# Mutating an antibody Fv against ribosomal protein L17

The surface this binder covers is mostly helical, with a strand edge and a few loops alongside. It is rich in lysine and arginine, interspersed with acidic and aromatic side chains, and belongs to 50S ribosomal protein L17 from Saganbacteria.

Target sequence: MRHKRKLKKLGRPTDQRLALLRDGVLALIKYGKIKTTVTRAKEIRKMAEKLLTLGKKGTVASRREAYKKLGDRDSVGKLFEIASRFAERNGGFTRQTKIGVRRGDAVAIASIEFVD

Starting binder: VH: DVQLQESGPSLVKPSQTLSLTCSVTGDSRGIQRLSWIRKFPGNRLEYMGYVSSRGRAYYNPSLKSRISITRDTSKNQYYLDLNSVTTEDTATYYCANLFYDYWGQGTLVTVSA VL: DIVLTQSPATLSVTPGNSVSLSCRASQSIYQYMHWYQQKSHESPRLLIKYTTERESGIPSRFSGSGSGTDFTLSINSVETEDFGMYFCQQVKSGLYTFGGGTKLEIK

Predicted complex (target, then binder):
Amino acid sequence: MRHKRKLKKLGRPTDQRLALLRDGVLALIKYGKIKTTVTRAKEIRKMAEKLLTLGKKGTVASRREAYKKLGDRDSVGKLFEIASRFAERNGGFTRQTKIGVRRGDAVAIASIEFVD
Amino acid sequence: DVQLQESGPSLVKPSQTLSLTCSVTGDSRGIQRLSWIRKFPGNRLEYMGYVSSRGRAYYNPSLKSRISITRDTSKNQYYLDLNSVTTEDTATYYCANLFYDYWGQGTLVTVSA
Amino acid sequence: DIVLTQSPATLSVTPGNSVSLSCRASQSIYQYMHWYQQKSHESPRLLIKYTTERESGIPSRFSGSGSGTDFTLSINSVETEDFGMYFCQQVKSGLYTFGGGTKLEIK
């Protein structure tokens, strides 16, 4: 066994958390709305808002930076098209709504979606 | 994946309202915005407007006084109403999703007396 | 409004030759340009998105280039199935306007 055991998996590092956040943002781009825990929703929303601000620039450099964060070319294209709809808005591109708690562990659940 | 199909009358008289339906089948979650586009006999395309997943619409200013785009989520249907039509509204009408990778087959609507 | 001007209006070509289709925007649209192919009695087919990104399933003989106000769709070694109408579309803001189209026809 590598010395990445349960202590390591109990403290499993930033890489796993970043991957989960990226996957959440990718799903938000694809579907326009997602459900997740309130805590995770806050982080996904923060990342999505930064990416949308980047997408509003619409430059080759901003597309490259977005690709570094998303790792998926098709999703970068979709993000930039979504961003083009917010030309006159400075921030506040997403809405988070608390929708309940999960029965098993009572964790607060929220939805995130793009505003109109 | 998603399939889109336009339906409605093929002939409308001048001054009447043109009403079309776009029916969505398949994974409707991929429809974040549903757009209406038309192609005139001279092959010119015109973006007419869209309605969002929350029901908010955006219209081409040239059509704004006579166009309405709405939806019924329980039926997975989207609607185009164009009032007071003239022969200049004769066109093939298409619905398309947000990313324009899914288009309906198009429906030809002729406006004549 | 952002106006897109496509040229030429008609382009006659012998299969096997290469062509370039032009689209010019009235103001900068950065990289927010899409290209479509439309054959008779068919829906528009997305070819190129965001100036250079080929849509899945589109042959590699199609490519896009440009930025700002000047954009080009290139078709290397035109095949008989490529004849039809080609449209550019801006997706930067407001009305997502289309160009007037270029008809690609057999010479």
């Amino acid at each position: 066994m590598r010395h990445k055991r349960k202590l390591k998996k109990l403290g499993r590092p930033t890489d796993q958390r970043l991957a989960l956040l990226r996957d959440g943002v990718l799903a938000l781009i694809k579907y326009g709305k997602i459900k997740t825990t309130v805590t995770r929703a806050k982080e996904i929303r923060k990342m999505a808002e930064k990416l949308l601000t980047l997408g509003k620039k619409g430059t080759v450099a901003s597309r490259r930076e977005a690709y570094k964060k998303l790792g998926d070319r098709d999703s970068v294209g979709k993000l930039f098209e979504i961003a083009s709809r917010f030309a006159e808005r400075n921030g506040g591109f997403t809405r988070q709504t608390k929708i309940g708690v999960r029965r098993g562990d009572a964790v607060a659940i929220a939805s995130i979606e793009f505003v109109d | 994946d998603v399939q889109l199909q336009e339906s409605g009358p093929s002939l409308v008289k001048p001054s009447q309202t043109l009403s079309l339906t776009c029916s969505v089948t398949g994974d409707s979650r991929g429809i974040q915005r549903l757009s209406w586009i038309r192609k005139f006999p001279g092959n010119r395309l015109e973006y007419m407007g869209y309605v969002s997943s929350r029901g908010r619409a955006y219209y081409n200013p040239s059509l704004k006084s006579r166009i309405s785009i709405t939806r019924d989520t329980s039926k997975n249907q989207y609607y185009l109403d164009l009032n007071s039509v003239t022969t200049e509204d004769t066109a093939t009408y298409y619905c398309a999703n947000l990313f324009y990778d899914y288009w309906g087959q198009g429906t030809l609507v002729t406006v004549s007396a | 409004d952002i106006v897109l001007t496509q040229s030429p209006a008609t382009l006659s070509v012998t299969p096997g030759n290469s062509v370039s289709l032009s689209c010019r925007a009235s103001q900068s649209i950065y990289q927010y340009m899409h290209w479509y192919q439309q054959k008779s009695h068919e829906s528009p087919r997305l070819l190129i998105k965001y100036t250079t990104e080929r849509e899945s399933g589109i042959p590699s003989r199609f490519s896009g280039s440009g930025s700002g106000t000047d954009f080009t769709l290139s078709i290397n070694s035109v095949e008989t199935e490529d004849f039809g109408m080609y449209f550019c579309q801006q997706v930067k803001s407001g009305l997502y306007t289309f160009g007037g189209g270029t008809k690609l026809e057999i010479k």

All structures and binding effects here come from computation, not measurement. Binder residues carry H: or L: for the heavy or light chain, numbered sequentially along each chain rather than by an antibody scheme. Residues without a prefix are the target's. A script picks the mutations, and each step is compared with the running best, initially the starting binder.

## Step 1

The mutations are R to E at position H:29, F to Y at H:99 and Y to F at L:32. H:R29, in CDR-H1, rests against Y31. H:F99, in CDR-H3, lies across K78, E81 and I82. L:Y32, in CDR-L1, hydrogen-bonds to the G55 backbone and touches G58 and F80.

Predicted verdict on this variant: impaired binder. It has no reliable placement on the target, so new contacts cannot be read. The charge reversal, the added hydroxyl or the removed hydroxyl could each be responsible. The starting binder stays.

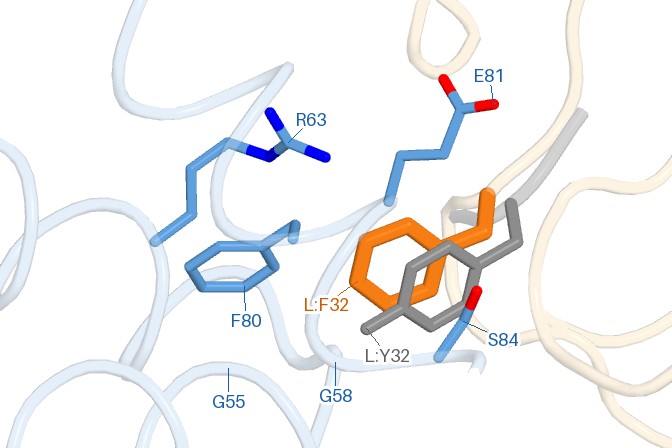
Y to F at L:32, laid onto the earlier pose near G55, G58 and F80, with the old side chain gray, the new one orange and target residues blue. Each close-up shows one of several predicted models, with close polar atoms joined by dashes; the text follows the consensus of the predictions, so the two can differ.

## Step 2

The mutation is S to N at position L:93, in CDR-L3, where the serine only grazes S84.

The way I read the prediction, this is a gain for binding. The asparagine brushes both S84 and A87, and elsewhere H:Q32 gains a hydrogen bond to R85. Such light local contact explains little, so the benefit may come from a small shift in how the Fv sits. L:N93 enters the running best.

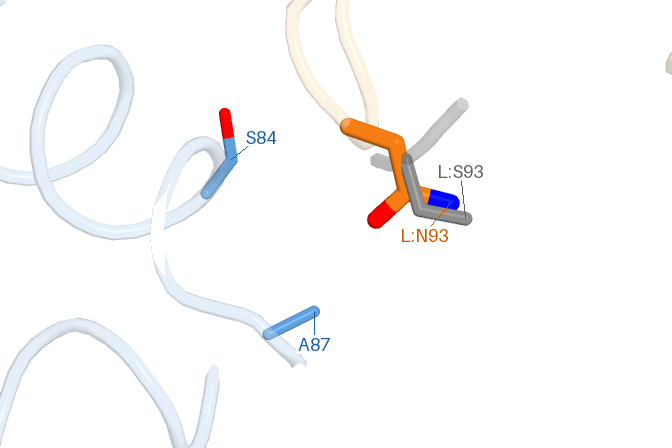
S to N at L:93, with S84 and A87.

## Step 3

The mutation is Q to Y at position H:32, in CDR-H1. The glutamine hydrogen-bonds to the I29 backbone and to R85, and nestles against Y31 and G32.

Looked at this one today. Predicted call: it sharply reduces binding. No trustworthy pose emerges. A slim amide can both donate and accept hydrogen bonds close to the target backbone, which a rigid phenol ring probably cannot reproduce. H:Q32 stays.

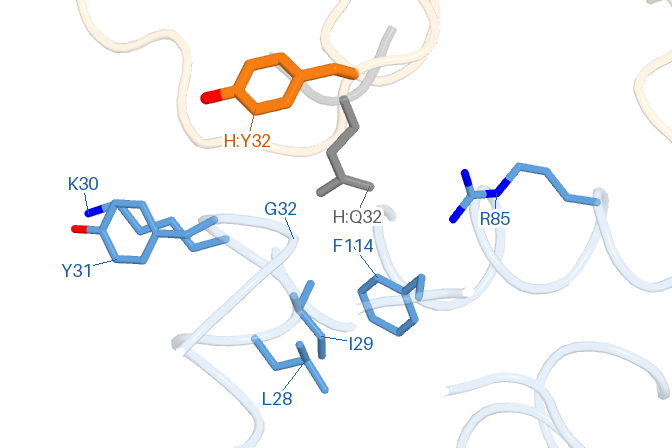
Q to Y at H:32, with I29, K30, Y31, G32 and R85.

## Step 4

The mutation is R to L at position H:29, where the arginine leans on Y31.

When leucine goes in, predicted affinity falls steeply, and the binding geometry becomes uncertain. Arginine can lay its flat, charged tip against an aromatic ring or reach a tyrosine hydroxyl. Short, nonpolar leucine offers neither option, which may be why it is a poor substitute. H:R29 stays.

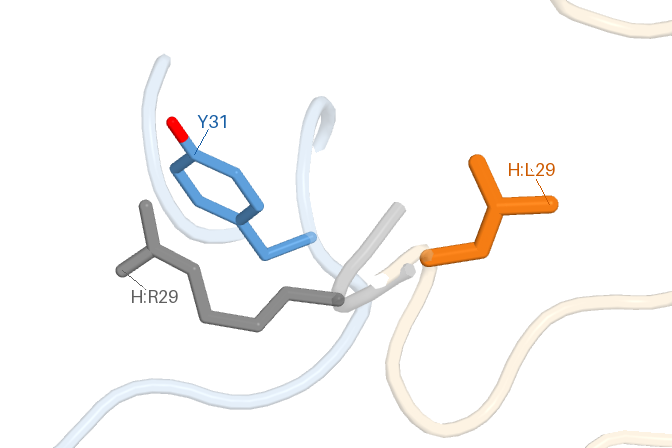
R to L at H:29, laid onto the earlier pose beside Y31.

## Step 5

The mutations are R to Q at position H:29 and R to F at H:54. H:R29 contacts Y31. H:R54, in CDR-H2, forms a salt bridge with E113 and touches D116, though it also sits near the like-charged R95.

Predicted verdict on the pair: severely impaired binder. The model finds no dependable pose. Phenylalanine cannot form the salt bridge, and glutamine removes the charge beside Y31. Either could matter, especially as H:29 has already proved sensitive on its own. Both arginines stay.

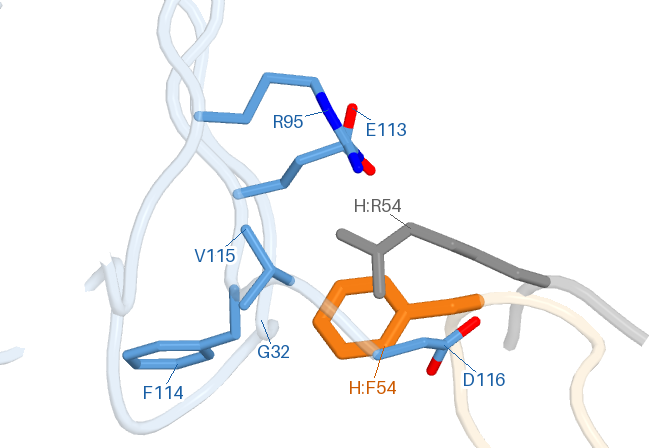
R to F at H:54, laid onto the earlier pose near R95, E113 and D116.

## Step 6

The mutation is Y to R at position H:100, in CDR-H3. The tyrosine hydrogen-bonds to the K30 backbone and lies against K78.

As I see it, this is a large predicted loss for binding. The complex no longer settles into a credible arrangement. The likely trouble is that arginine brings positive charge between target lysines while giving up the ring that supported K78. H:Y100 stays.

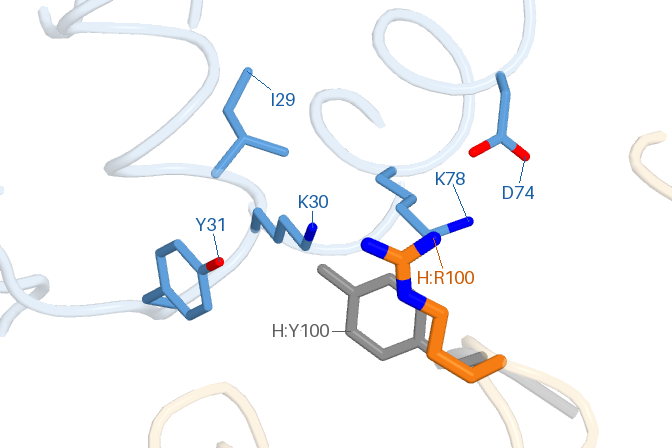
Y to R at H:100, laid onto the earlier pose near K30 and K78.

## Step 7

The mutations are F to G at position H:99 and Y to L at L:32. H:F99 covers K78, E81 and I82, while L:Y32 makes only glancing contact with G55 and F80 in the running best.

Looked at the pair today. Predicted call: it greatly reduces binding. The pose is too uncertain to interpret. Glycine would leave a gap against the target helix and loosen CDR-H3, a plausible cause, but the ring lost at L:32 may contribute too. Neither is kept.

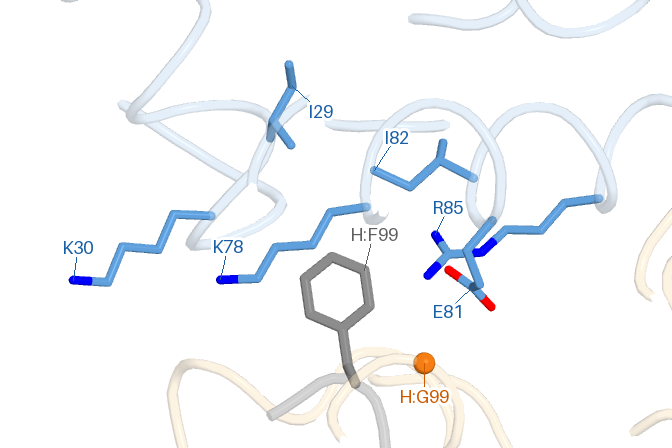
F to G at H:99, with K78, E81 and I82.

## Step 8

The mutations are F to E at position H:99 and Y to E at L:50. H:F99 sits on the K78, E81 and I82 patch. L:Y50, in CDR-L2, lies over G77 and hydrogen-bonds to its backbone.

With both glutamates in the binder, modelled affinity drops a long way, and no convincing placement remains. The target is basic overall, but these rings cover a helix face that includes the acidic E81. Lost packing and local repulsion are both plausible, and the two sites cannot be separated. The rings stay.

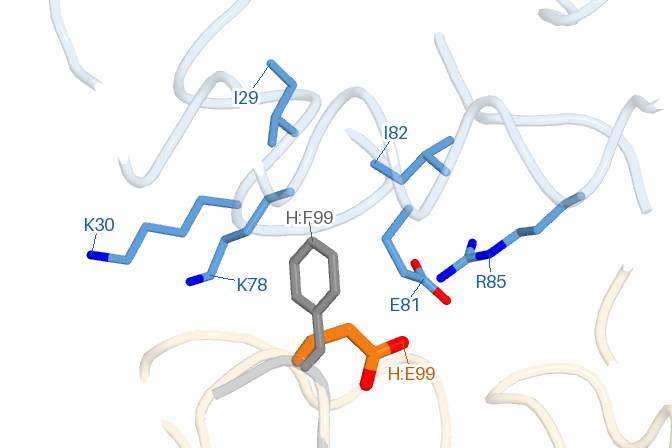
F to E at H:99, laid onto the earlier pose near K78, E81 and I82.

## Step 9

The mutations are Q to H at position H:32 and R to D at H:54. H:Q32 bonds to the I29 backbone and R85, and H:R54 pairs with E113 beside D116.

Predicted verdict on this entry: badly impaired binder. Its position on the target is unresolved. Aspartate would face acidic neighbours, and histidine, though polar, lacks glutamine's flexibility. Either change could account for the result, and neither is carried forward.

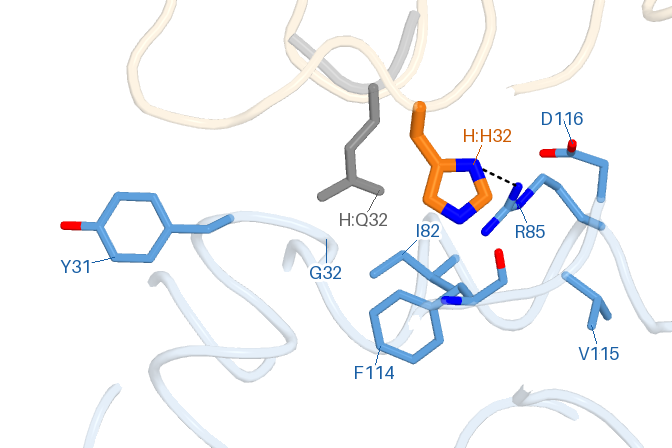
Q to H at H:32, with Y31, G32 and R85.

## Step 10

The mutation is Q to F at position H:32, replacing the amide that touches Y31 and G32 and bonds to the I29 backbone and R85.

To my eye, the prediction is a heavy loss for binding. Again there is no reliable pose. Phenylalanine has no side-chain hydrogen bonds to offer, but tyrosine fares badly too, so shape probably matters as well as polarity. H:Q32 stays.

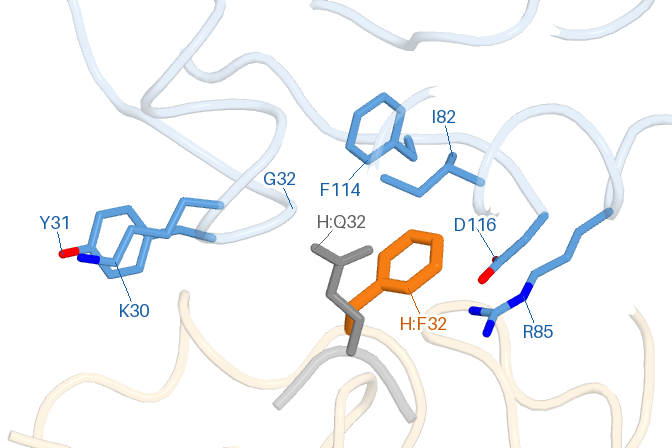
Q to F at H:32, with K30, Y31, G32 and R85.

## Step 11

The mutations are Q to Y at position H:32, F to G at H:99 and E to I at L:53. H:Q32 bonds to the I29 backbone and R85, H:F99 covers K78, E81 and I82, and L:E53, in CDR-L2, forms a salt bridge with R63.

Looked at the trio today. Predicted call: it strongly reduces binding. No credible complex forms in the model. The tyrosine alone does comparable damage in step 3, so this says little about the other two mutations. The running best is unchanged.

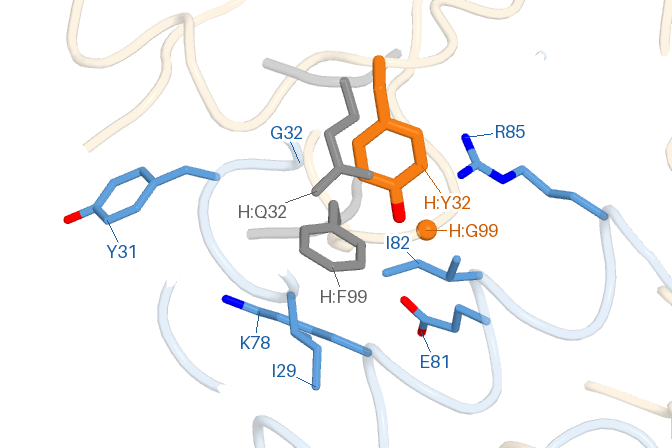
Q to Y at H:32 and F to G at H:99, with I29, Y31, K78, E81 and I82.

## Step 12

The mutations are G to I at position H:30, Y to N at L:30 and T to D at L:52. H:G30, in CDR-H1, just skims K30 and Y31. Neither L:Y30, in CDR-L1, nor L:T52, in CDR-L2, touches the target consistently.

When these three go in, predicted affinity rises substantially. H:I30 now presses against Y31, while L:N30 and L:D52 make no lasting contact. Elsewhere, salt bridges form from H:R33 to D116 and from H:D101 to K78, L:Y32 bonds to the F80 backbone, and H:Q32 loses its bond to R85.

Isoleucine against an aromatic ring is an appealing explanation, and the added negative charge may suit a basic target, but no mutation is isolated. All three join the running best.

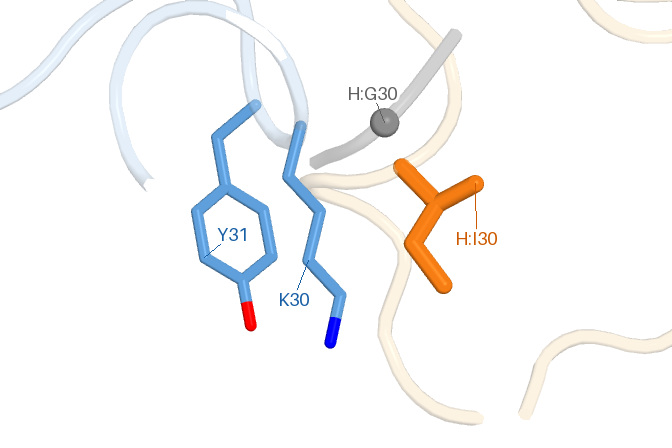
G to I at H:30, with K30 and Y31.

## Step 13

The mutation is Y to K at position H:58, a CDR-H2 site with no persistent target contact.

Predicted verdict: roughly equivalent binder. The lysine also stays clear of the target, which probably explains the tolerance. The salt bridge from H:R33 to D116 disappears at little apparent cost. The running best keeps H:Y58.

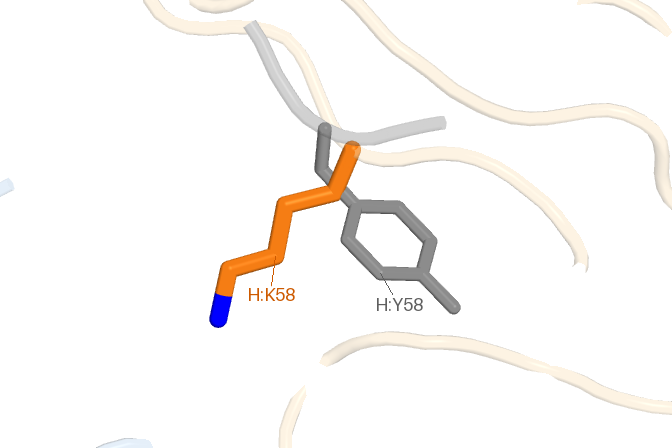
Y to K at H:58, with no target residue close enough to be drawn.

## Step 14

The mutation is Q to Y at position H:32, now in the background from step 12. Here the glutamine bonds to the backbones of I29 and K30 and touches Y31 and G32.

The way I see it, this is a major predicted loss for binding. This time the pose is readable: tyrosine keeps the I29 bond and the contacts with Y31 and G32, and reaches F114, but drops the K30 bond. The hydrogen bond from H:R29 to Y31 goes, as do the salt bridges from H:R33 to D116 and H:D101 to K78.

New contacts from H:R54 to D116, L:Q31 to V60 and L:Y32 to the G55 backbone do not compensate. The bulky ring seems to shift the whole Fv. H:Q32 stays.

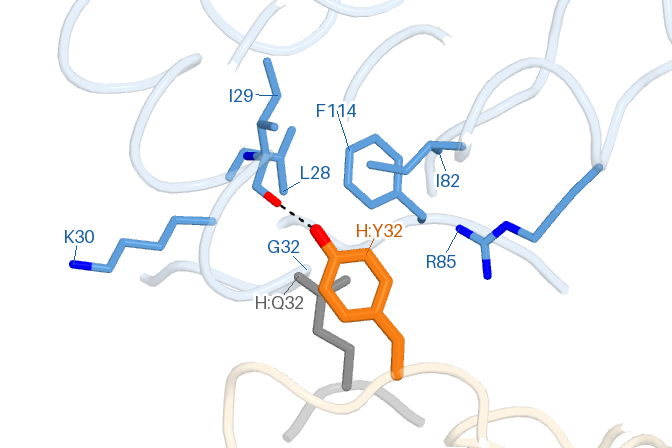
Q to Y at H:32, with I29, K30, G32 and F114.

## Step 15

The mutations are D to E at position H:101 and Q to F at L:31. H:D101, in CDR-H3, forms a salt bridge with K78. L:Q31, in CDR-L1, only brushes R63.

Looked at these today. Predicted call: they enhance binding. H:E101 keeps the salt bridge, although it comes near the like-charged D74. L:F31 settles against R63 and F80. L:N30 gains a hydrogen bond to the G58 backbone, and H:R33 loses its bridge to D116.

A ring suits both an arginine and an aromatic neighbour, so L:F31 is a plausible source of the gain, but the glutamate's share is unknown. Both are carried forward.

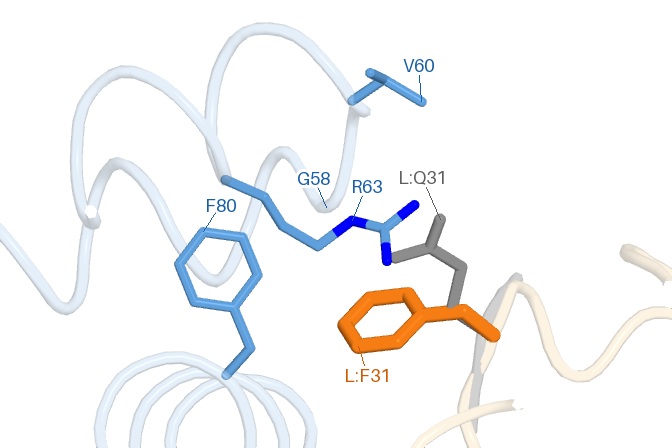
Q to F at L:31, with G58, V60, R63 and F80.

## The best design

The step 15 design is the best overall, with a confidently modelled interface and far better predicted binding than the start. It carries H:I30, H:E101, L:N30, L:F31, L:D52 and L:N93.

Final binder: VH: DVQLQESGPSLVKPSQTLSLTCSVTGDSRIIQRLSWIRKFPGNRLEYMGYVSSRGRAYYNPSLKSRISITRDTSKNQYYLDLNSVTTEDTATYYCANLFYEYWGQGTLVTVSA VL: DIVLTQSPATLSVTPGNSVSLSCRASQSINFYMHWYQQKSHESPRLLIKYTDERESGIPSRFSGSGSGTDFTLSINSVETEDFGMYFCQQVKNGLYTFGGGTKLEIK

In this model L:D52 forms a salt bridge with R73, and the backbone of L:N93 hydrogen-bonds to S84. Neither contact is evident when its mutation first enters.

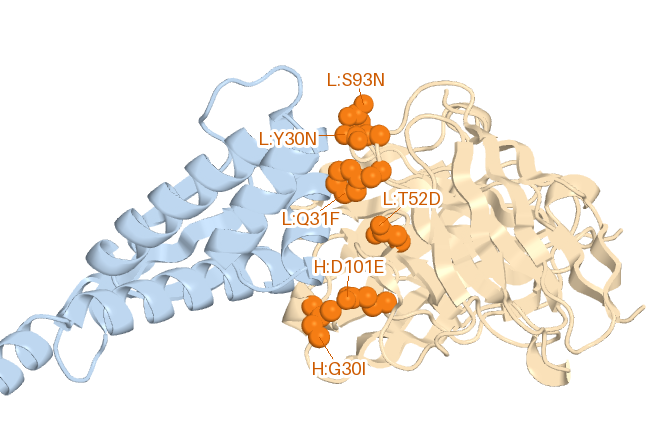
The whole final complex, with the target pale blue, the binder pale orange and side chains that differ from the start as orange spheres.

## What this target wants

Around I29 to G32, the predictions favor a slim amide at H:32 to bond with the target backbone, and arginine at H:29 beside Y31. Single mutations support both. Isoleucine at H:30 adds nonpolar contact with Y31, though its benefit is shown only in combination.

Along the helix from G77 to S84, they favor aromatic side chains at H:99, L:31, L:32 and L:50, again on evidence from combined mutations. Tyrosine is preferred to arginine at H:100, and asparagine to serine at L:93.

Charges appear best matched locally: H:R54 with E113, L:K49 with D74, an acid at H:101 with K78, and L:D52 with R73. H:58 tolerates lysine, and the bridge from H:R33 to D116 looks dispensable.

The predictions argue against rings at H:32, leucine at H:29 and positive charge at H:100. Less directly, they argue against replacing H:R54 or stripping the aromatic cover from the helix.